# Fitting a helical minibinder to a bacterial cupin

A proline sits in a loop on the surface of the bacterial Cupin type-2 domain-containing protein, offering its nonpolar ring to a partner. The strands nearby carry a mixture of small, hydrophobic and charged residues. This patch is the target site for a 68-residue minibinder.

Target sequence: MLSAQAGSVDRTVHDAPPNFVKADPAGAEQVAPGIRRQLLGYGDALMGARVWFSEGAVGEMHAHPHTQMSYVESGTFKVTVGDEEQVLSAGDSFFVPSQSPHGAVCLEAGVLIDVFSPAREDFIPNRGGV

Starting binder sequence: MSARERFRESFKELIRKLKEAAREYIEALRSGKDSEEIVRKVFRAKVRNAIAVFLMDNGFIESYEEVQ

Modelled complex:
């Protein structure tokens, strides 16, 4: 059985996140105009997030090393992945390879469920200044 | 960066985004790949978003819903 080790600041992606997460739209973090996000759970290898979009909100084009799968829980989105674009609605999904540019325009208010592998450490609150 | 510098830089970015949205709108209409309704919705979304980002960055509004 391994004991805890004293050491320098550990950059692991999590401090024991809860195993169960209830939807909390009122407490979700605004991450861009018209876009709010709640982390659903995560570990080093995987992270889920629920993202609420107001109609007309724009998830601007960007890229990251994490692979991503996104599921449309509700609403309608014009989604770009690389050079391809599609209009997606409830029940549809899209996949983002590592470093592929992607973005979304919300045509009808709705929710995306995003899954990342590995976890997006940049979404986890900073522990450096605690 | 000073407040004047932030305002100036954010205004340049607003103009850049509006020009890009207009170019994309014209190209989308020319291509015919999407219905005109979808093309207009995308254009309106991009314009509204660019304005909202600018206004929120400068503290003129607190929420996206304040931009019509």
């Amino acid at each position: 059985m391994l004991s805890a080790q004293a050491g320098s600041v550990d950059r692991t992606v999590h401090d024991a996140p809860p195993n169960f997460v209830k939807a909390d739209p009122a407490g979700a973090e605004q991450v861009a105009p018209g876009i709010r996000r709640q982390l659903l759970g995560y570990g080093d290898a995987l992270m889920g997030a629920r993202v609420w979009f107001s109609e007309g909100a724009v998830g601007e084009m960007h890229a990251h090393p994490h692979t991503q799968m996104s599921y449309v829980e509700s609403g309608t989105f014009k989604v770009t992945v690389g050079d391809e674009e599609q209009v997606l609605s409830a029940g549809d999904s899209f996949f983002v390879p590592s470093q592929s540019p992607h973005g979304a325009v919300c045509l009808e208010a709705g929710v995306l469920i995003d899954v990342f592998s590995p976890a997006r450490e940049d979404f986890i609150p900073n522990r450096g200044g605690v | 960066m000073s407040a004047r510098e932030r305002f100036r830089e954010s205004f340049k970015e607003l103009i850049r985004k509006l020009k890009e949205a207009a170019r994309e709108y014209i190209e989308a209409l020319r291509s015919g790949k999407d219905s005109e309704e979808i093309v207009r919705k995308v254009f309106r979304a991009k314009v509204r978003n660019a304005i909202a980002v600018f206004l929120m960055d400068n503290g003129f509004i607190e929420s996206y819903e304040e931009v019509q």

The binder meets the site mainly through its second helix and the loops on either side. In each round, a script makes changes to the running best, which at first is the starting design. All structures and effects described here are model predictions, untested in the laboratory.

## Round 1: Position 45

The first change puts glutamine in place of the binder's Ala45, which rests against target Gly56 from the second helix. Predicted affinity is far lower, and the model cannot place the binder with confidence. Glycine has no side chain, so the helix can approach closely here, probably leaving too little room for glutamine.

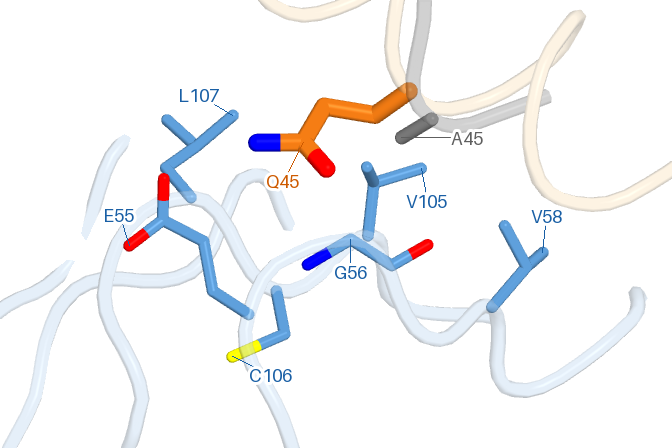
Glutamine (orange) in place of Ala45 (gray), with target residues including Gly56, Val58 and Val105 in blue. Dashes in these pictures mark polar contacts in a single prediction; some don't hold up in repeat predictions, and the text doesn't count them.

## Round 2: Position 26

Leucine goes in place of Ile26, a first-helix residue with no lasting target contact. The change is predicted to be neutral and is not kept. Leucine also stays clear of the target, which likely explains the indifference. Elsewhere, binder Asn49 gains a hydrogen bond to target Glu60, without evident benefit.

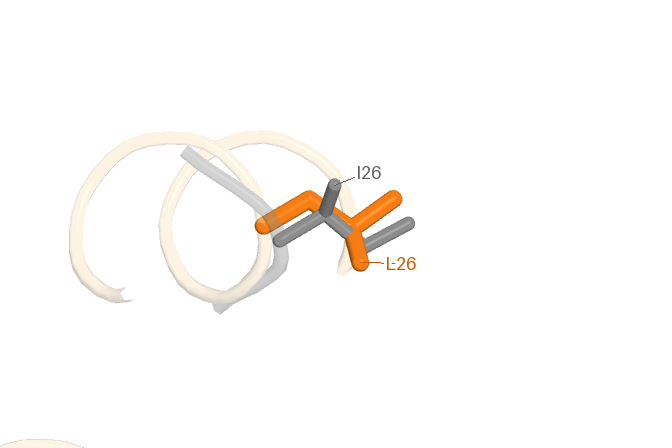
Leucine in place of Ile26, with no target residue near enough to draw.

## Round 3: Positions 34 and 49

This round puts glutamate in place of Asp34, a loop residue salt-bridged to target Lys78, and lysine in place of Asn49, a second-helix residue lying against target Val58. The pair is predicted to be strongly deleterious. No reliable complex emerges, and this round alone cannot assign the loss to either change.

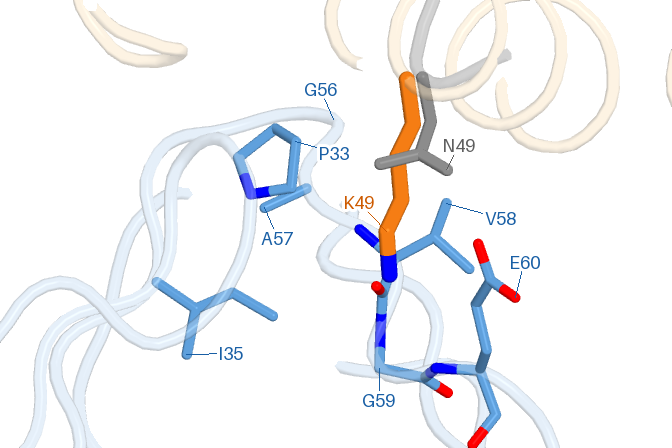
Lysine in place of Asn49, overlaid on the earlier pose near target Pro33, Val58 and Glu60.

## Round 4: Positions 49 and 53

Next come isoleucine in place of Asn49, beside target Val58, and methionine in place of Val53, which touches target Pro33 a helical turn later. Predicted affinity is much lower, and the binder's placement becomes uncertain. Isoleucine branches near the backbone and its side chain cannot hydrogen-bond, either of which might matter, though methionine is not yet ruled out.

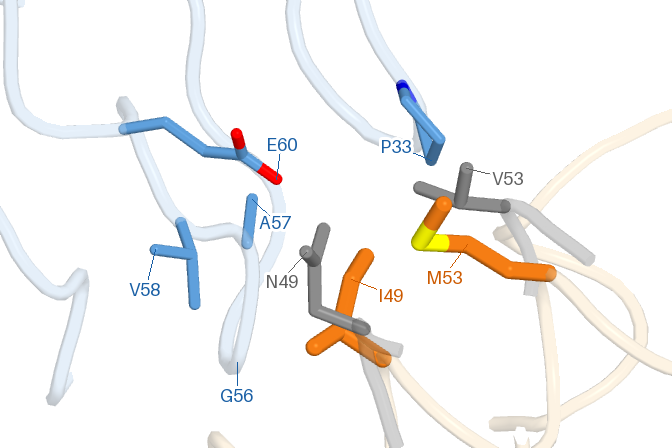
Isoleucine in place of Asn49 and methionine in place of Val53, with target Pro33, Val58 and Glu60.

## Round 5: Positions 42 and 45

The second helix receives isoleucine in place of Val42, which leans on target Lys78, and glycine in place of Ala45, opposite target Gly56. Together they are predicted to be highly deleterious, leaving no dependable binding arrangement. Glycine may cost both a snug methyl contact and some helix stability, but its effect cannot be separated from isoleucine's.

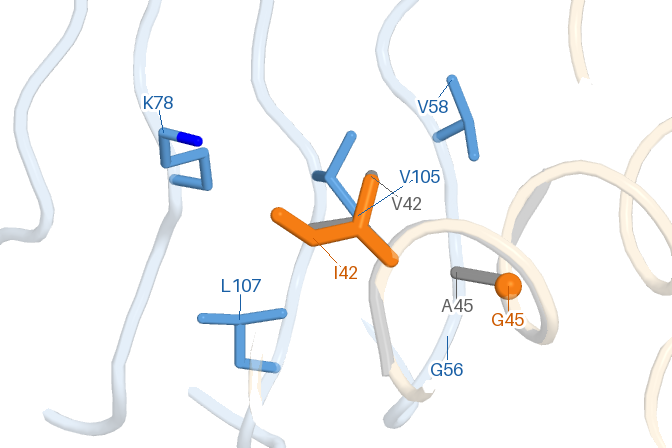
Isoleucine in place of Val42 and glycine in place of Ala45, overlaid on the earlier pose near target Gly56 and Lys78.

## Round 6: Position 42

Tyrosine is tried in place of Val42, the neighbor of target Lys78. Predicted affinity is about the same, so valine stays. The ring keeps that contact and reaches target Val105, while other contacts appear, including a hydrogen bond from binder Arg48 to the backbone of target Glu55. There seems to be room for bulk here, but little reward.

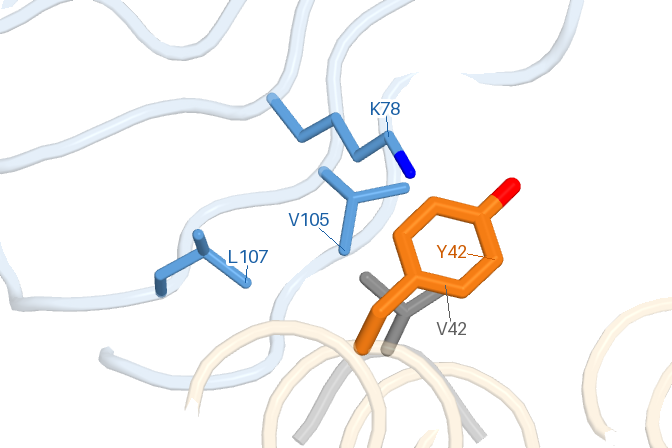
Tyrosine in place of Val42, with target Lys78, Val105 and Leu107.

## Round 7: Positions 45 and 49

Glutamine in place of Ala45 is combined with isoleucine in place of Asn49, altering the contacts with target Gly56 and Val58. The result is far lower predicted affinity and no convincing complex. Glutamine alone did similar damage in round 1, and isoleucine does not rescue it.

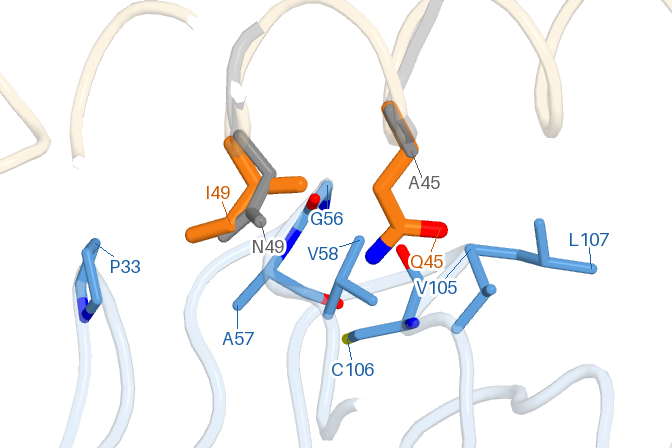
Glutamine in place of Ala45 and isoleucine in place of Asn49, overlaid on the earlier pose near target Gly56 and Val58.

## Round 8: Position 34

Glutamate in place of Asp34, the salt-bridge partner of target Lys78, now comes alone. It is predicted to be neutral and is set aside. The longer side chain only grazes target Lys78 and Val87, while binder Asn49 gains a hydrogen bond to target Glu60. The bridge seems dispensable, and lysine at 49 becomes the likely cause of the loss in round 3.

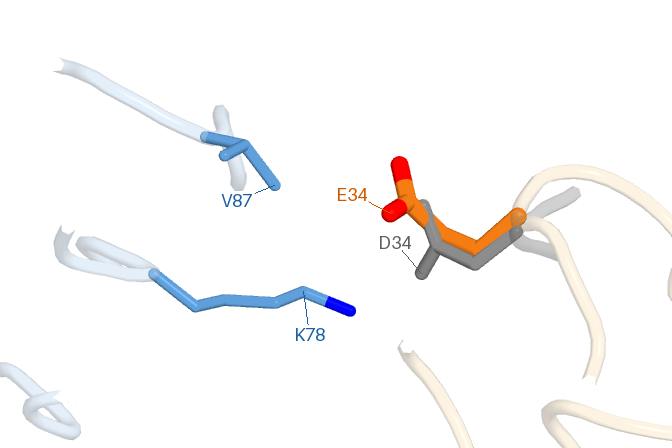
Glutamate in place of Asp34, with target Lys78 and Val87.

## Round 9: Position 53

The sole change is methionine in place of Val53, against target Pro33. Predicted affinity holds steady, and valine remains. Methionine supplies a similar nonpolar contact with the proline, which points to isoleucine at 49 as the probable trouble in round 4.

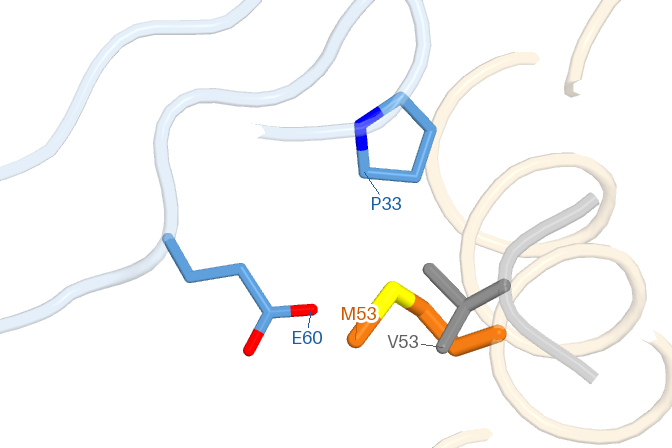
Methionine in place of Val53, with target Pro33 and Glu60.

## Round 10: Positions 41 and 42

Arginine goes in place of Lys41, which brushes target Leu107 and Glu108, and tyrosine in place of Val42, beside target Lys78. The combination is predicted to be neutral, leaving the starting design as the running best. Arginine settles against both its neighbors and forms a salt bridge with Glu108, while tyrosine meets target Lys78, Val105 and Leu107. The cost of shedding water and immobilizing long side chains may offset these gains.

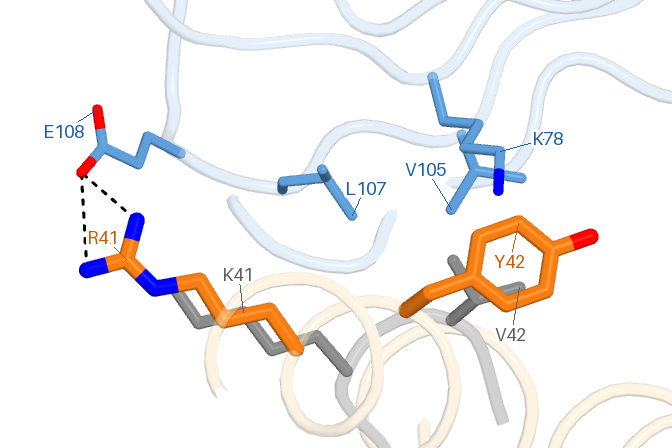
Arginine in place of Lys41 and tyrosine in place of Val42, with target Lys78, Val105, Leu107 and Glu108.

## Round 11: Positions 46 and 49

This round pairs arginine in place of Lys46, in glancing contact with target Val58 and Val105, with histidine in place of Asn49, against Val58. Predicted affinity is higher, and both changes enter the running best.

Arginine remains as peripheral as lysine was. Histidine, however, spans target Pro33, Val58 and Glu60 and hydrogen-bonds to the glutamate. A flat, polar ring plausibly suits this mixed surface better than flexible lysine or branched isoleucine, though neither change is tested alone.

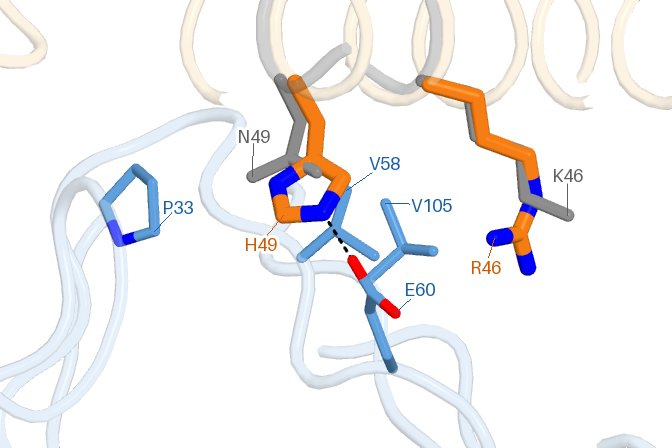
Arginine in place of Lys46 and histidine in place of Asn49, with target Pro33, Val58, Glu60 and Val105.

## Round 12: Positions 41 and 48

Leucine goes in place of Lys41, which skims target Leu107 and Glu108, and tryptophan in place of Arg48, which just reaches target Glu55. The pair is predicted to be severely deleterious, and the model finds no trustworthy placement. Both changes remove positive charge near target glutamates, so lost attraction is one possible cause; tryptophan's bulk is another.

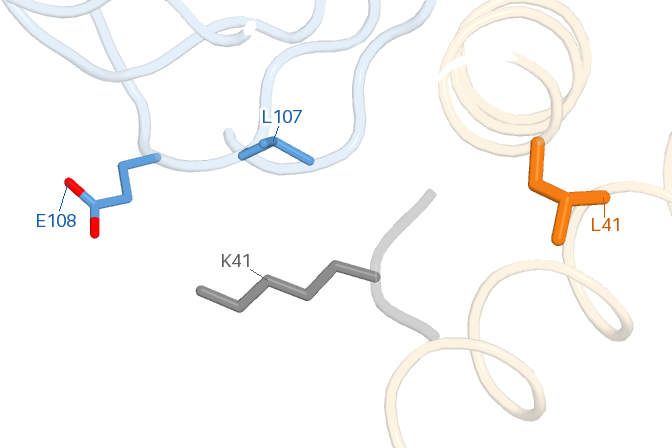
Leucine in place of Lys41, overlaid on the earlier pose near target Leu107 and Glu108.

## Round 13: Position 38

Valine is tried in place of Ile38, a second-helix residue that only lightly meets target Val87 and Leu107 in the running best. Predicted affinity is essentially unchanged, and isoleucine is retained. Valine makes the same faint contacts, suggesting that the missing carbon contributes little.

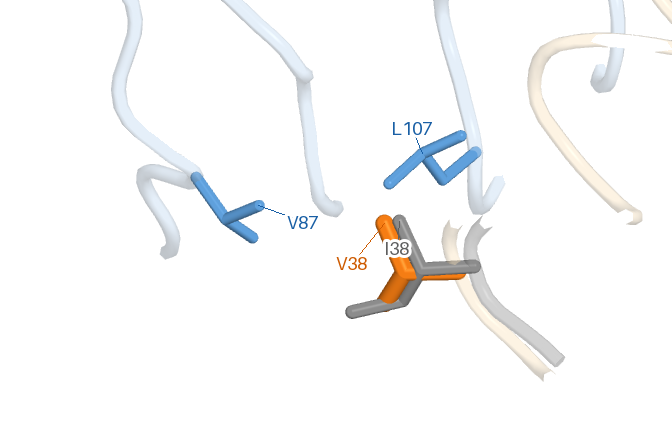
Valine in place of Ile38, with target Val87 and Leu107.

## Round 14: Position 64

The binder's tail loop receives tryptophan in place of Tyr64, which lies on target Pro33 and Gly34 and hydrogen-bonds to the backbone of Glu55, Gly56 and Ala57. The change is predicted to be beneficial and joins the running best.

Tryptophan gives up those hydrogen bonds but covers target Pro33, Gly34, Ser54, Gly56 and Ala57. Such small residues leave the backbone accessible, and a broad ring lying across them apparently more than repays the lost polar contacts.

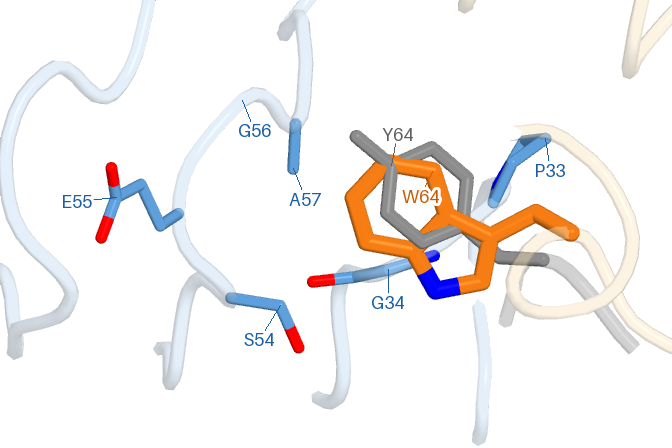
Tryptophan in place of Tyr64, with target Pro33, Gly34 and Ser54 through Ala57.

## Round 15: Position 38

Leucine goes in place of Ile38, which now rests on target Val87. Predicted affinity is lower, so the change is dropped. Leucine turns to target Leu107 instead. Binder Val42 loses its contact with target Lys78, and binder Ala52 takes over from His49 against target Pro33. Unlike isoleucine and valine, leucine branches farther from the backbone, which may nudge the helix out of position.

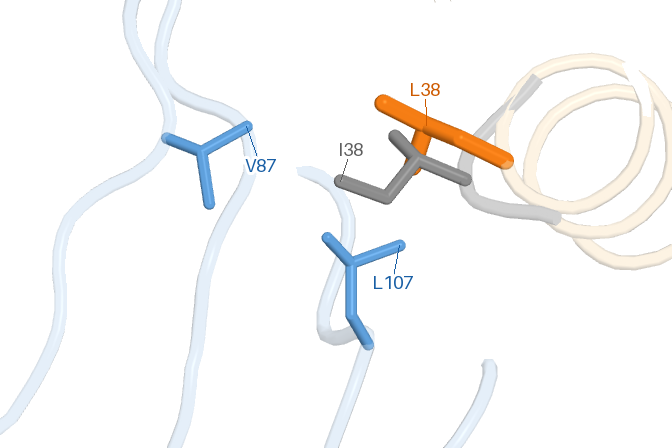
Leucine in place of Ile38, with target Val87 and Leu107.

## Round 16: Position 64

Serine is put in place of Trp64, whose ring covers the target patch around Pro33 and Gly56. This is predicted to be strongly deleterious. The binder shifts, serine merely grazes target Gln30, and binder His49 and Val53 both lose contact with Pro33. The large ring therefore seems to help seat the neighboring helix too.

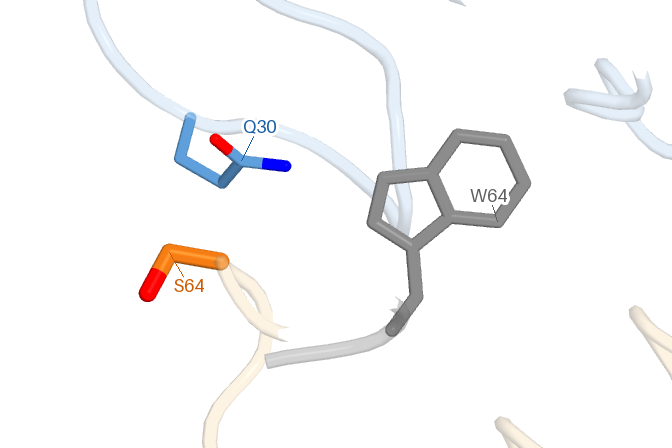
Serine in place of Trp64 near target Gln30, with the previous binder overlaid on the new pose.

## Round 17: Positions 15 and 64

Leucine in place of Ile15, a first-helix residue without persistent target contact, accompanies tyrosine in place of Trp64, over the target's Pro33 patch. Predicted affinity comes out lower, and neither is kept. Leucine stays off the interface, tyrosine regains its backbone hydrogen bonds, and binder Glu65 hydrogen-bonds to target Ser54. The loss agrees with the preference for tryptophan in round 14, although leucine could contribute.

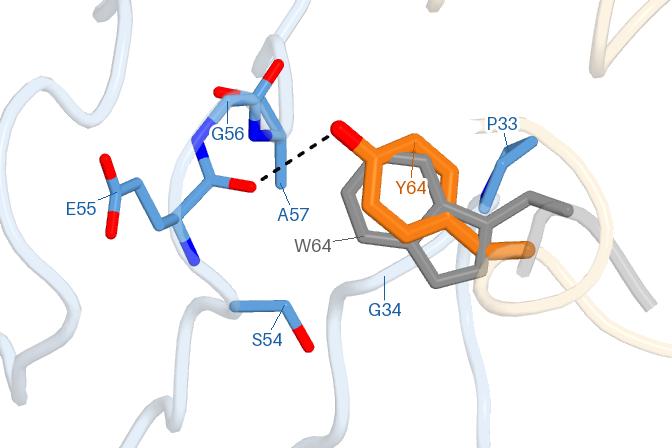
Tyrosine in place of Trp64, with target Pro33, Gly34 and Ser54 through Ala57.

## Round 18: Position 56

The change is valine in place of Met56, which reaches target Pro33 from late in the second helix. Predicted affinity is far lower. Valine makes no sustained target contact, and binder Val53 also parts from the proline. Methionine's length probably matters here, and valine's weaker preference for helices may add to the cost.

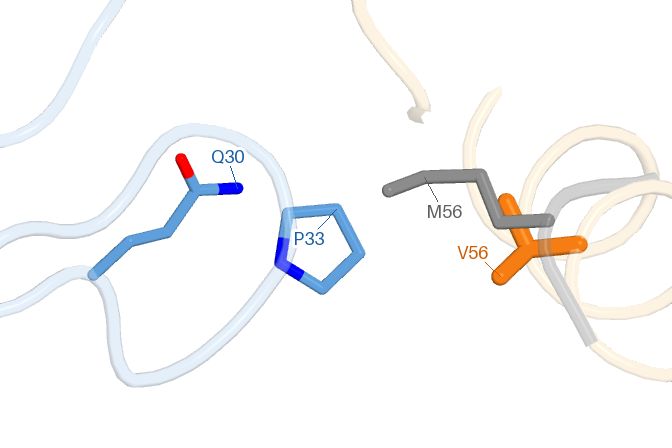
Valine in place of Met56, with target Gln30 and Pro33.

## Round 19: Positions 45 and 64

Glutamine in place of Ala45, opposite target Gly56, is joined by methionine in place of Trp64, on the target's Pro33 patch. The pair is predicted to be highly deleterious, with no well-defined complex. Glutamine alone could account for that, so the round says little about methionine.

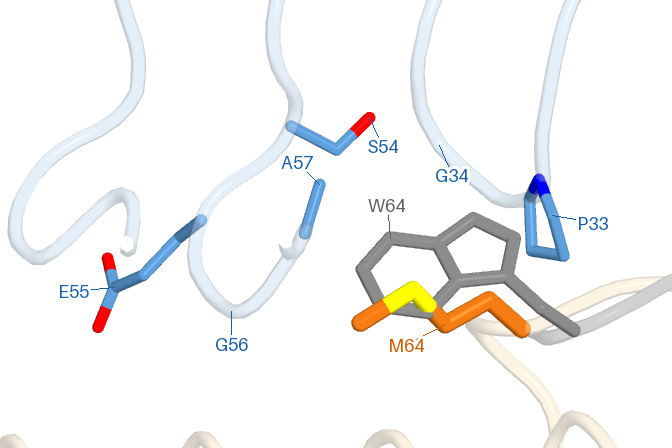
Methionine in place of Trp64, with target Pro33, Gly34 and Ser54 through Ala57.

## What this target wants from a binder

The overall best is the design from round 14, with arginine in place of Lys46, histidine in place of Asn49 and tryptophan in place of Tyr64. Its predicted affinity is far higher than the starting design's, and its interface is modelled with confidence.

Final binder sequence: MSARERFRESFKELIRKLKEAAREYIEALRSGKDSEEIVRKVFRARVRHAIAVFLMDNGFIESWEEVQ

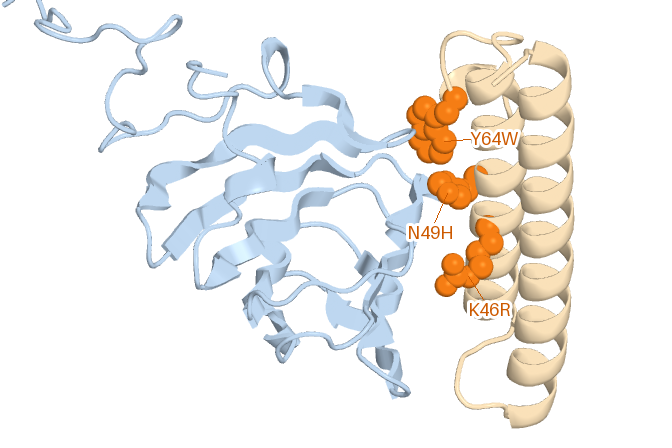
The final complex, with the target pale blue, the binder pale orange and the side chains that differ from the start as orange spheres.

The predictions favor a binder that surrounds target Pro33. That calls for a broad aromatic ring at binder position 64, preferably tryptophan, the reach of methionine at 56, and a nonpolar residue such as valine or methionine at 53. At 49 they favor histidine, tested alongside Arg46, which touches the proline while hydrogen-bonding to target Glu60.

Further along the helix, the predictions favor alanine at 45, close against target Gly56, and isoleucine or valine at 38. Position 34 accepts either acidic residue, and extra contacts from 41 and 42 bring no predicted gain.

The changes to avoid are glutamine at 45, leucine at 38, valine at 56, serine at 64 and probably lysine or isoleucine at 49. Glycine at 45 and hydrophobic replacements for the positive charges at 41 and 48 also look risky, though that evidence comes only from paired changes.